Computed effects of interface mutations in a nanobody against a bacterial anti-sigma factor antagonist

Target, a bacterial anti-sigma factor antagonist (possibly one domain of the full protein), numbered sequentially: MEIDFRTEGATLVAIVRGRMDTVNTPAFEKAVTGAIEPETTVLAFDLSGLNYICSAGLRVFLSTGKTLKSRGGQLLLAESGGPVRKVFQISGFFTLFKHFDTLDAALAQA

Starting nanobody, also numbered sequentially: QVQLQESGGGLVQPGGSLRLSCAASGTIDPDSRLGWYRQAPGKERELVASILPGGYKLYAESVEGRFTISRDNVKNTLYLQMNSLKPEDTAMYYCRDYESDSWGQGTQVTVSS

Predicted starting complex, target first:
Amino acid sequence: MEIDFRTEGATLVAIVRGRMDTVNTPAFEKAVTGAIEPETTVLAFDLSGLNYICSAGLRVFLSTGKTLKSRGGQLLLAESGGPVRKVFQISGFFTLFKHFDTLDAALAQA
Amino acid sequence: QVQLQESGGGLVQPGGSLRLSCAASGTIDPDSRLGWYRQAPGKERELVASILPGGYKLYAESVEGRFTISRDNVKNTLYLQMNSLKPEDTAMYYCRDYESDSWGQGTQVTVSS
């Protein structure tokens, strides 16, 4: 799994590619937690390259979303597709997190 | 207490390259977050690049694709390879260890024709 992080002002962008499985999820959680600055209010995920997500991966999104919401911020999802989008639908993620068809649309809302 | 020392700054023409080093005098957790910041005259200090837990990398949008951060855990040294330098990259560059909240003294980078 590859992740590129980019920051501009209070917005953090994480671009995820590959498969999020039980083996790599702990490193993903540490990286995301470590990338969030005190001033970060928006974390936007570009999920266009994400092909698979396990249940542990879903829990990282949930815990990270709680952290951002506790400071008045938001976690945004963009460009999820295929099996990952279906998992998000079944798991109720779209009632918890706004989902956008493009990263640009997510960043315009922020 | 960790002490940090930056080096490798200097005067370079636009389009040129520099490699900054940050040597640590103490033991640094190999999984700790390390970063490079910069501050231009009259501006606030800004994050340039960081190595995150798990070895993932974070870049400011303004330097993405031009700068590369890396670390050598054996030498306790953090690097910043700066390519395609622009006048707006002119600043004092600082390294930071997030765990101890330690900062180096800085190294000046000046990009000027």
């Amino acid at each position: 799994m590859e992740i590129d992080f980019r920051t501009e002002g209070a917005t953090l962008v994480a671009i995820v590619r590959g498969r999020m499985d039980t083996v790599n999820t702990p490193a993903f959680e540490k990286a995301v937690t470590g990338a969030i600055e005190p001033e970060t209010t928006v974390l936007a995920f570009d999920l266009s390259g994400l092909n698979y997500i396990c249940s542990a991966g879903l829990r990282v999104f949930l815990s990270t979303g709680k952290t951002l919401k506790s400071r008045g911020g938001q976690l945004l999802l963009a460009e999820s597709g295929g099996p990952v989008r279906k998992v998000f639908q079944i798991s109720g993620f779209f009632t918890l997190f706004k989902h956008f068809d493009t990263l640009d649309a997510a960043l315009a809302q922020a | 207490q960790v002490q940090l020392q930056e080096s490798g700054g200097g005067l370079v023409q636009p389009g040129g390259s520099l490699r900054l080093s940050c040597a640590a005098s103490g033991t640094i957790d190999p999984d700790s977050r390390l970063g490079w910041y910069r501050q231009a005259p009259g501006k606030e200090r800004e994050l340039v690049a960081s190595i995150l837990p798990g070895g993932y990398k974070l870049y400011a949008e303004s330097v993405e694709g031009r700068f590369t951060i890396s670390r050598d855990n054996v030498k306790n040294t953090l690097y910043l390879q700066m390519n395609s330098l622009k006048p707006e990259d002119t600043a004092m560059y600082y390294c930071r260890d997030y765990e101890s909240d330690s900062w180096g003294q800085g190294t000046q980078v000046t990009v000027s024709s």

All structures and outcomes below are computational predictions, judged at the modelled binding interface; none has been measured.

1. The first variant carries Y56W in CDR2 of the starting nanobody, which serves as the template. Y56 packs against I3 and F5 on a target strand and against A27 and A31 on a target helix. The Y56W variant's engagement with the target likely remains steady, and the template is unchanged. W56 keeps all of these neighbors and also reaches target M1 and F28. The larger aromatic surface probably suits this nonpolar pocket, although the added contacts bring no predicted gain here.

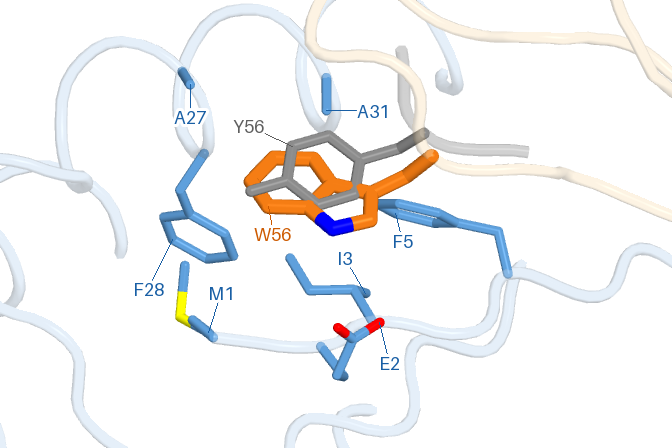
Close-up of Y56W, with the old side chain in gray, the new one in orange, and target residues M1, E2, I3, F5, A27, F28 and A31 in blue. Only one of the repeated predictions is pictured each time, with dashes for its possible hydrogen bonds; a bond that most other predictions lack is treated as absent in the text.

2. The next variant carries P53A, also in CDR2. P53 lies over K30 on the target helix. The computed verdict on this variant is beneficial, and P53A enters the template. A53 still rests against target K30, while the neighboring binder residue L52 now also packs against target A31. A plausible reason is that alanine is smaller and less rigid than proline, which may let this stretch of CDR2 settle more closely on the helix.

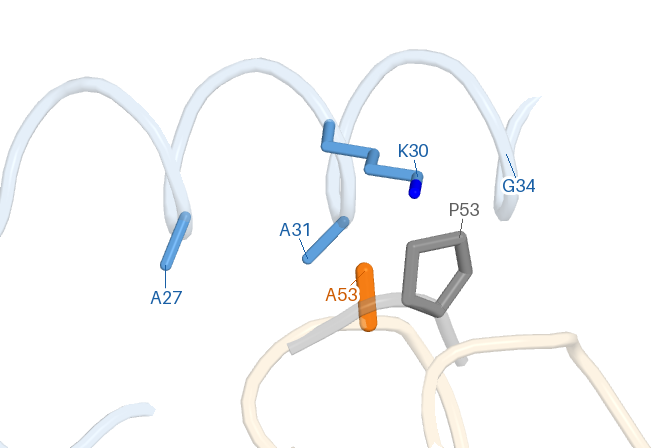
Close-up of P53A beside target residues A27, K30, A31 and G34.

3. Position 56 is revisited with Y56F, which removes only the tyrosine hydroxyl. In the template, Y56 packs against target I3, F5, A27 and A31. Under Y56F, binding to the target is predicted to be far worse, so Y56 stays. F56 is nevertheless modelled against the same four residues, and the contacts therefore don't explain the drop. Loss of the hydroxyl is not a sufficient explanation either, since tryptophan also lacks that group and held level in the first variant.

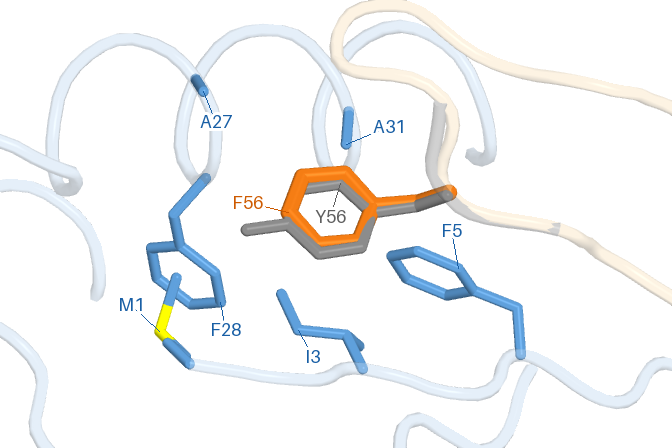
Close-up of Y56F with target residues M1, I3, F5, A27, F28 and A31.

4. In CDR1, the mutation D31Y replaces a small acidic side chain with a large aromatic one. D31 forms a salt bridge with K30 on the target helix, a pairing of opposite charges. The D31Y variant's engagement with the target likely fades, and by a wide margin; the template keeps D31. The model gives no dependable placement for the variant, so the contacts of Y31 can't be read. The much bulkier ring may be difficult to accommodate beside K30.

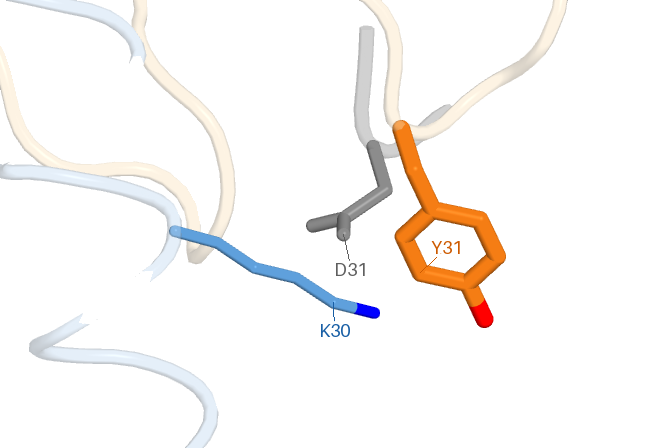
Close-up of D31Y next to target residue K30.

5. Another variant at position 56, Y56I, exchanges the aromatic ring for a branched aliphatic chain. Y56 still sits in the template among target I3, F5, A27 and A31. The computed verdict is strongly detrimental, and Y56 is retained. The variant can't be positioned on the target with any certainty, which leaves no contacts to compare. Isoleucine is hydrophobic but smaller and without a ring, so it probably fills the space between strand and helix less completely.

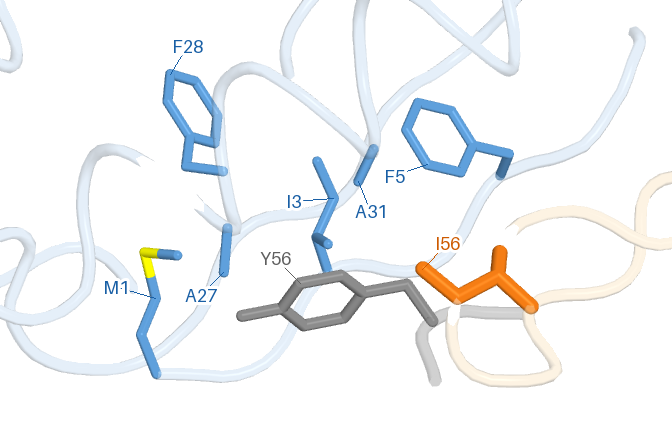
Close-up of Y56I with target residues M1, I3, F5, A27, F28 and A31.

6. The mutation L58N places a polar amide near the end of CDR2. L58 packs against F5 and T7 on the target strand. Under L58N, binding to the target is predicted to be worse, and the template keeps L58. N58 still touches F5 and hydrogen-bonds to T7. Elsewhere, binder Y37 gains a hydrogen bond to target E37, while binder R33 loses its salt bridge with that same residue. The likely cost is a polar group where leucine had offered a hydrophobic surface to F5.

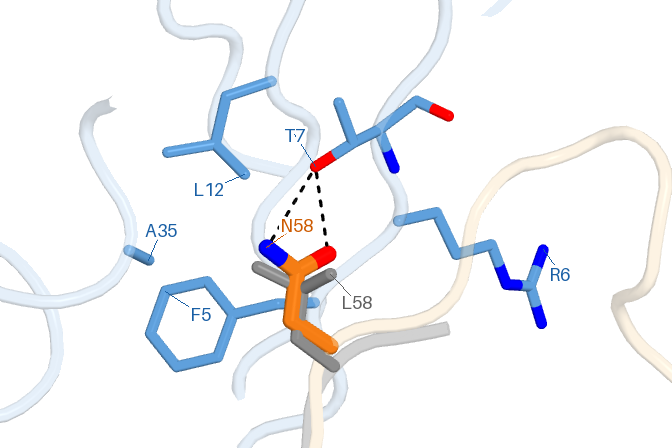
Close-up of L58N with target residues F5, R6, T7, L12 and A35.

7. Position 53 now receives the largest natural side chain, in A53W. In the template, A53 makes a small contact with target K30. The A53W variant's engagement with the target likely fades severely, and A53 remains. The predicted arrangement is too uncertain to show what W53 would touch. Size is the simplest explanation: this part of CDR2 lies close to the target helix, and a bulky indole may push the loop away from it.

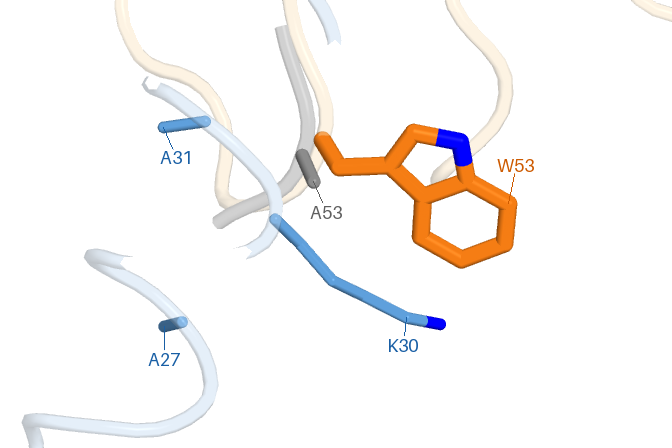
Close-up of A53W with target residues A27, K30 and A31.

8. Two mutations arrive together, Y56W in CDR2 and Y98Q in CDR3. Y56 packs against target I3, F5, A27 and A31, whereas Y98 has only a marginal contact with target E37. The computed verdict on the Y56W/Y98Q variant is beneficial, and both mutations join the template. W56 adds packing on target M1 and F28, plus a hydrogen bond to the backbone of M1; Q98 only grazes G34. Binder D31 also packs against K30, Y37 hydrogen-bonds to E37, and E61 forms a salt bridge with R6. The broader aromatic contact may contribute, but the pair doesn't show which mutation matters more.

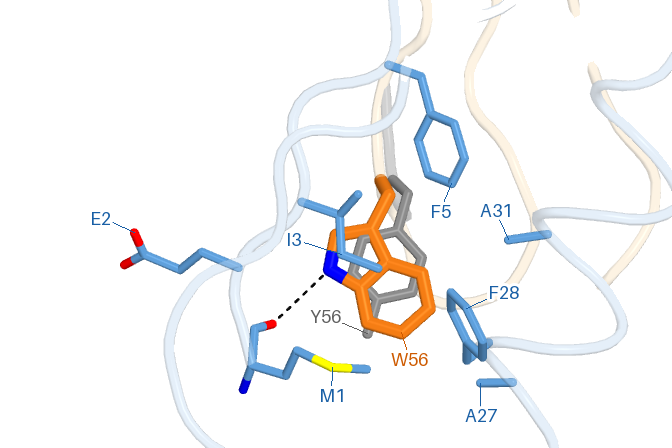
Close-up of Y56W, from the Y56W/Y98Q variant, with target residues M1, E2, I3, F5, A27, F28 and A31.

9. In CDR1, R33I substitutes a branched hydrophobic chain for a long, positively charged one. R33 hydrogen-bonds to the backbone of target G34 and forms a salt bridge with target E37. Under R33I, binding to the target is predicted to be far worse, and the template retains R33. No trustworthy pose is available from which to read the contacts of I33. One plausible reason is that a bulky nonpolar side chain is poorly matched to the surroundings of the acidic E37.

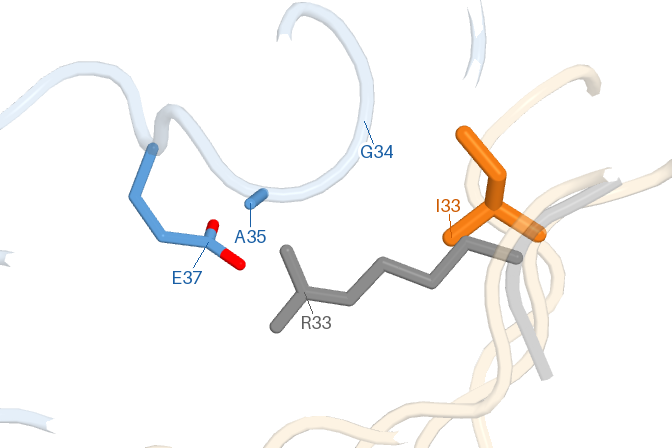
Close-up of R33I with target residues G34, A35 and E37.

10. The L58T/Y59T variant changes two adjacent residues of CDR2. L58 packs against target F5, R6, T7 and A35. Y59 pairs with target F5 and T7 through backbone hydrogen bonds, which its side chain does not make. The L58T/Y59T variant's engagement with the target likely fades to a large extent, and neither mutation is kept. Its modelled placement is unreliable, so the new contacts are unknown. Threonine offers less hydrophobic surface than leucine, which may hurt at position 58, but the two effects can't be separated here.

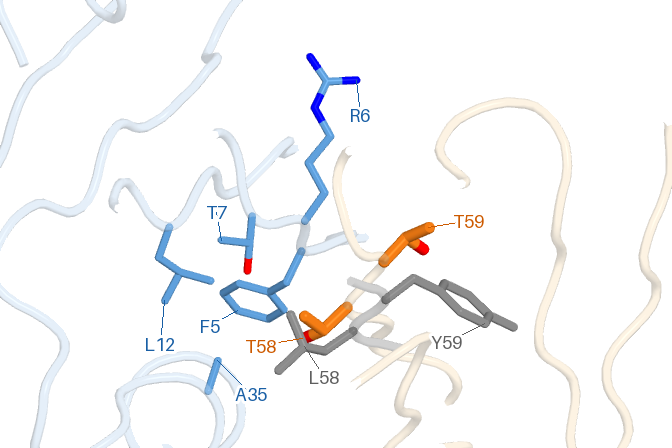
Close-up of L58T/Y59T with target residues F5, R6, T7, L12 and A35.

11. The D31L/L58I variant joins a CDR1 mutation to one in CDR2. D31 packs against target K30 and forms a salt bridge with it, while L58 lies against F5, R6, T7 and A35. The computed verdict is strongly detrimental, and the template is unchanged. Neither new side chain can be located with confidence at the interface. Leucine at position 31 can't pair with the charge on K30, and isoleucine at position 58 has a different shape from leucine; either change, or both, could be responsible.

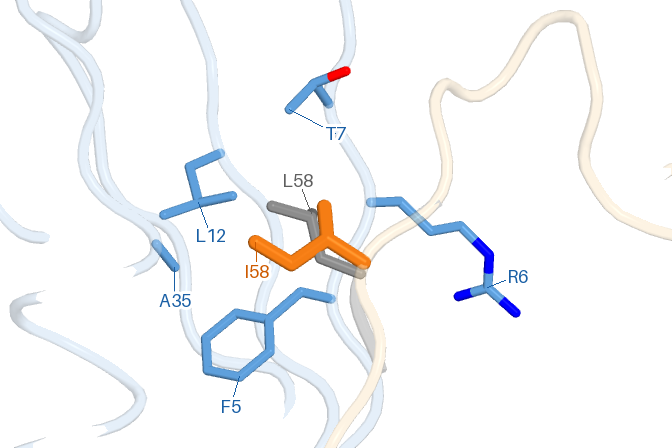
Close-up of L58I, from the D31L/L58I variant, with target residues F5, R6, T7, L12 and A35.

12. R33A cuts the CDR1 arginine back to a single methyl group. In the template, R33 hydrogen-bonds to the backbone of target G34 and forms a salt bridge with target E37. Under R33A, binding to the target is predicted to be better, and the mutation enters the template. A33 makes only a slight contact with G34, so both polar interactions of the arginine are gone. Binder Y37 now packs against target E37. The smaller residue may leave room for that contact, though this is only an inference.

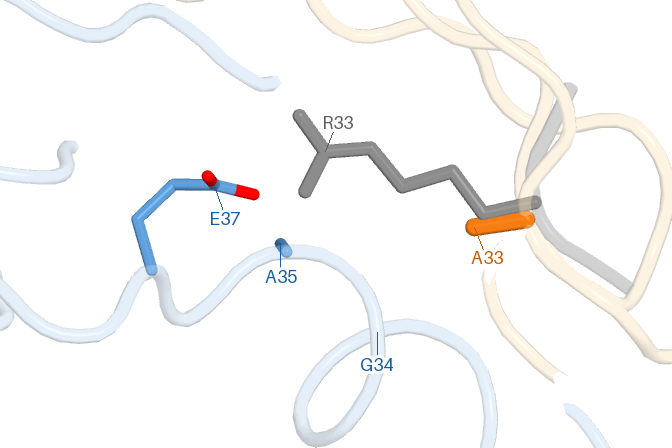
Close-up of R33A with target residues G34, A35 and E37.

13. The L52Q/L58S variant replaces two CDR2 leucines with polar residues. L52 packs against target F5, A31 and A35; L58 packs against F5, R6, T7 and A35. The L52Q/L58S variant's engagement with the target likely fades drastically, and both leucines stay. The model doesn't settle on a credible complex, so contacts for Q52 and S58 are unavailable. Loss of hydrophobic surface over F5 and A35 is a reasonable explanation, but the shares of the two mutations remain unknown.

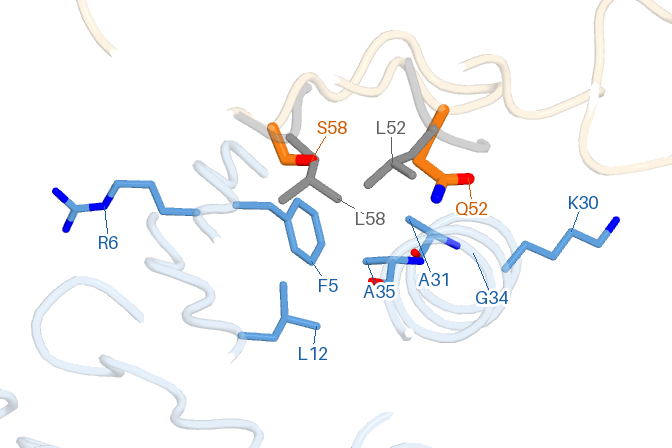
Close-up of L52Q/L58S, laid onto the earlier design's pose, with target residues F5, R6, L12, K30, A31, G34 and A35.

14. L52P changes position 52 alone. L52 bridges the target's strand and helix, packing against F5 on the former and A31 and A35 on the latter. The computed verdict is strongly detrimental, and the template keeps L52. As the variant has no firmly predicted pose, the contacts of P52 can't be described. Proline is both smaller than leucine and conformationally restricted, and either property may disturb this hydrophobic contact. Here the predicted loss belongs to position 52 alone.

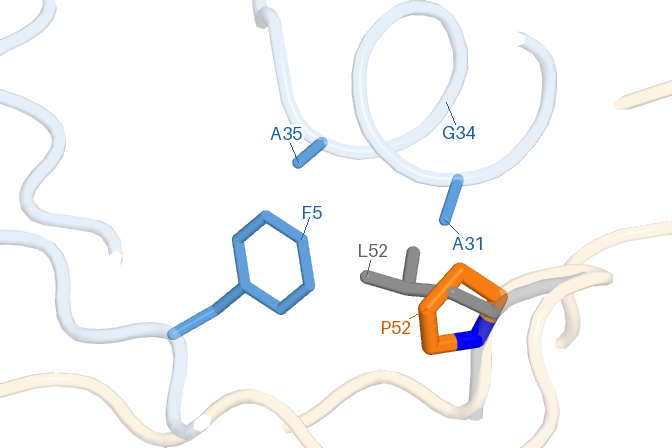
Close-up of L52P, laid onto the earlier design's pose, with target residues F5, A31, G34 and A35.

15. L58G removes the whole side chain at position 58. In the template, L58 packs against target F5, R6, T7 and A35. Under L58G, binding to the target is predicted to be far worse, and L58 remains. The placement of the variant is too doubtful for its contacts to be listed. Glycine has no side chain with which to cover F5 and A35, the most likely reason for the loss. As a single mutation, this variant ties the predicted effect directly to position 58.

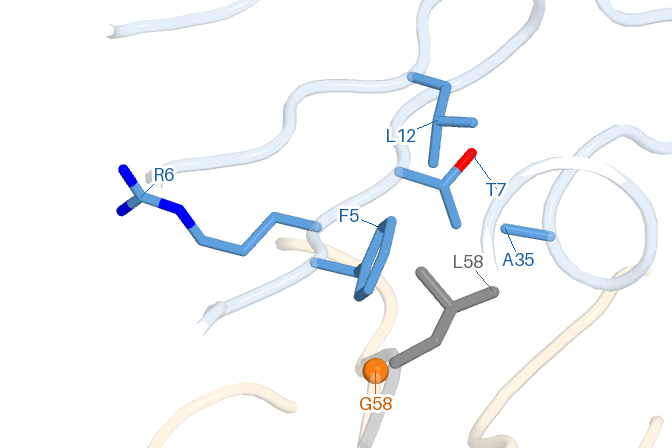
Close-up of L58G, laid onto the earlier design's pose, with target residues F5, R6, T7, L12 and A35.

16. In CDR3, Q98R introduces a longer, positively charged side chain. Q98 packs against target G34 and hydrogen-bonds to its backbone. The Q98R variant's engagement with the target likely remains steady, and the template retains Q98. R98 keeps the contacts with G34, adds hydrogen bonds to the backbone of T33 and I36, and forms a salt bridge with E37. Binder A33 also packs against G34. The contacts don't explain why this richer set of interactions yields no predicted advantage.

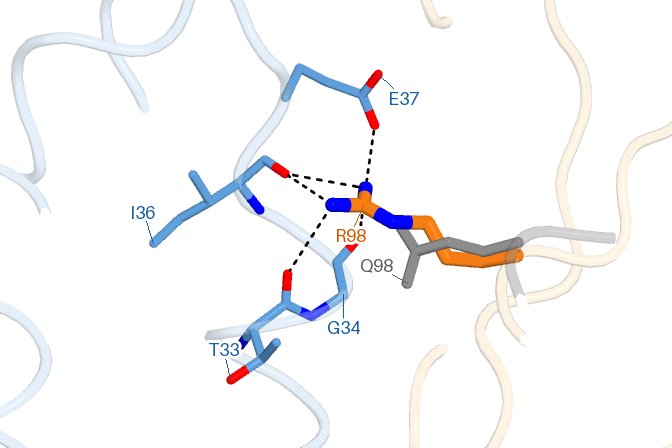
Close-up of Q98R with target residues T33, G34, I36 and E37.

17. D31Q keeps a polar side chain in CDR1 but removes its negative charge. D31 packs against target K30 and forms a salt bridge with it. The computed verdict is inconsequential, and D31 stays in the template. Q31 still packs against K30, without the salt bridge. The remaining contact apparently suffices in this context, which suggests that the charge pairing adds little to the predicted binding.

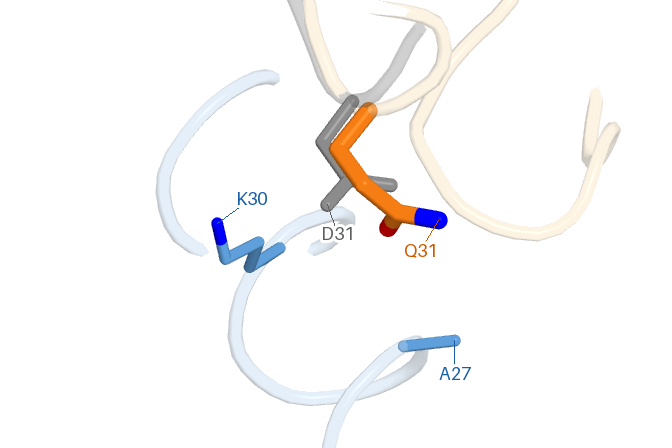
Close-up of D31Q with target residues A27 and K30.

18. The G54D/Y59H variant pairs two more CDR2 mutations. G54 lies at the edge of the interface, with a faint contact to target A27, and Y59 forms backbone hydrogen bonds with target F5 and T7. Under G54D/Y59H, binding to the target is predicted to be far worse, and the template is unchanged. The modelled complex is too uncertain to reveal what D54 or H59 does. An added charge near nonpolar A27 could be unfavorable, but the pair doesn't isolate either mutation.

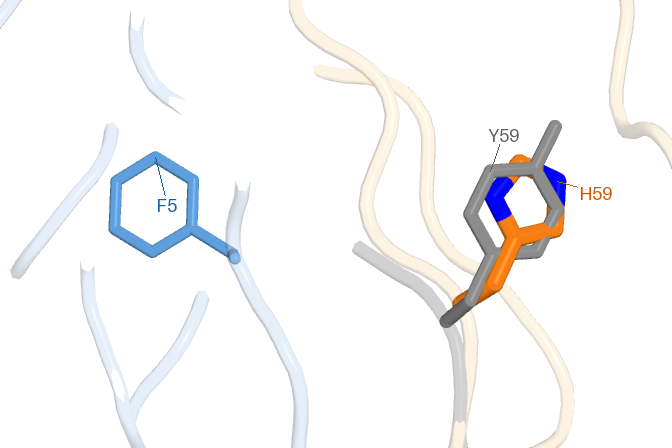
Close-up of Y59H, from the G54D/Y59H variant, laid onto the earlier design's pose with target residue F5.

The best design overall is therefore the template established by R33A. It combines R33A, P53A, Y56W and Y98Q, and its binding is predicted to be far better than that of the starting nanobody. Final sequence: QVQLQESGGGLVQPGGSLRLSCAASGTIDPDSALGWYRQAPGKERELVASILAGGWKLYAESVEGRFTISRDNVKNTLYLQMNSLKPEDTAMYYCRDQESDSWGQGTQVTVSS

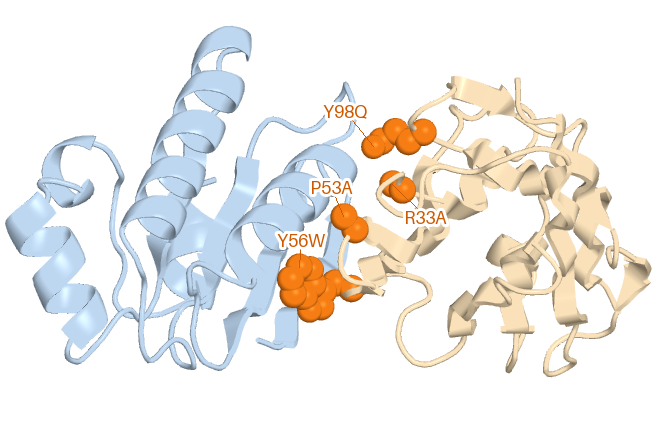
The whole final complex, with the target in pale blue, the binder in pale orange, and the side chains that differ from the start as orange spheres.

Taken together, the predictions favor a binder that lays CDR2 across the groove between the target's edge strand and its neighboring helix. Binder positions 52 and 58 call for leucine, whose hydrophobic side chain covers target F5 and A35. Proline at 52 and glycine at 58 are each predicted to be very harmful alone, and asparagine at 58 is also unfavorable. Position 56 needs a large aromatic residue: tryptophan reaches from M1 to F28, whereas phenylalanine and isoleucine fare much worse. Tryptophan showed no gain alone in the starting design, and its later benefit came together with Y98Q.

Close to the helix, small residues are favored. Alanine does well at position 53, where tryptophan does not, and at position 33, where isoleucine does not. Position 31, facing target K30, accepts aspartate or glutamine but not tyrosine; a polar side chain of modest size seems enough. At position 98, glutamine and arginine are predicted to be equivalent, so extra polar contacts there should not be assumed to help.

Binder K57, Y59 and E61 align with the target strand through backbone hydrogen bonds, and E64 forms a salt bridge with target R6. These contacts are worth preserving, although K57, E61 and E64 were never varied and Y59 changed only alongside other residues. The clearest things to avoid are the loss of hydrophobic cover over F5 and A35, and bulk at positions 33 and 53.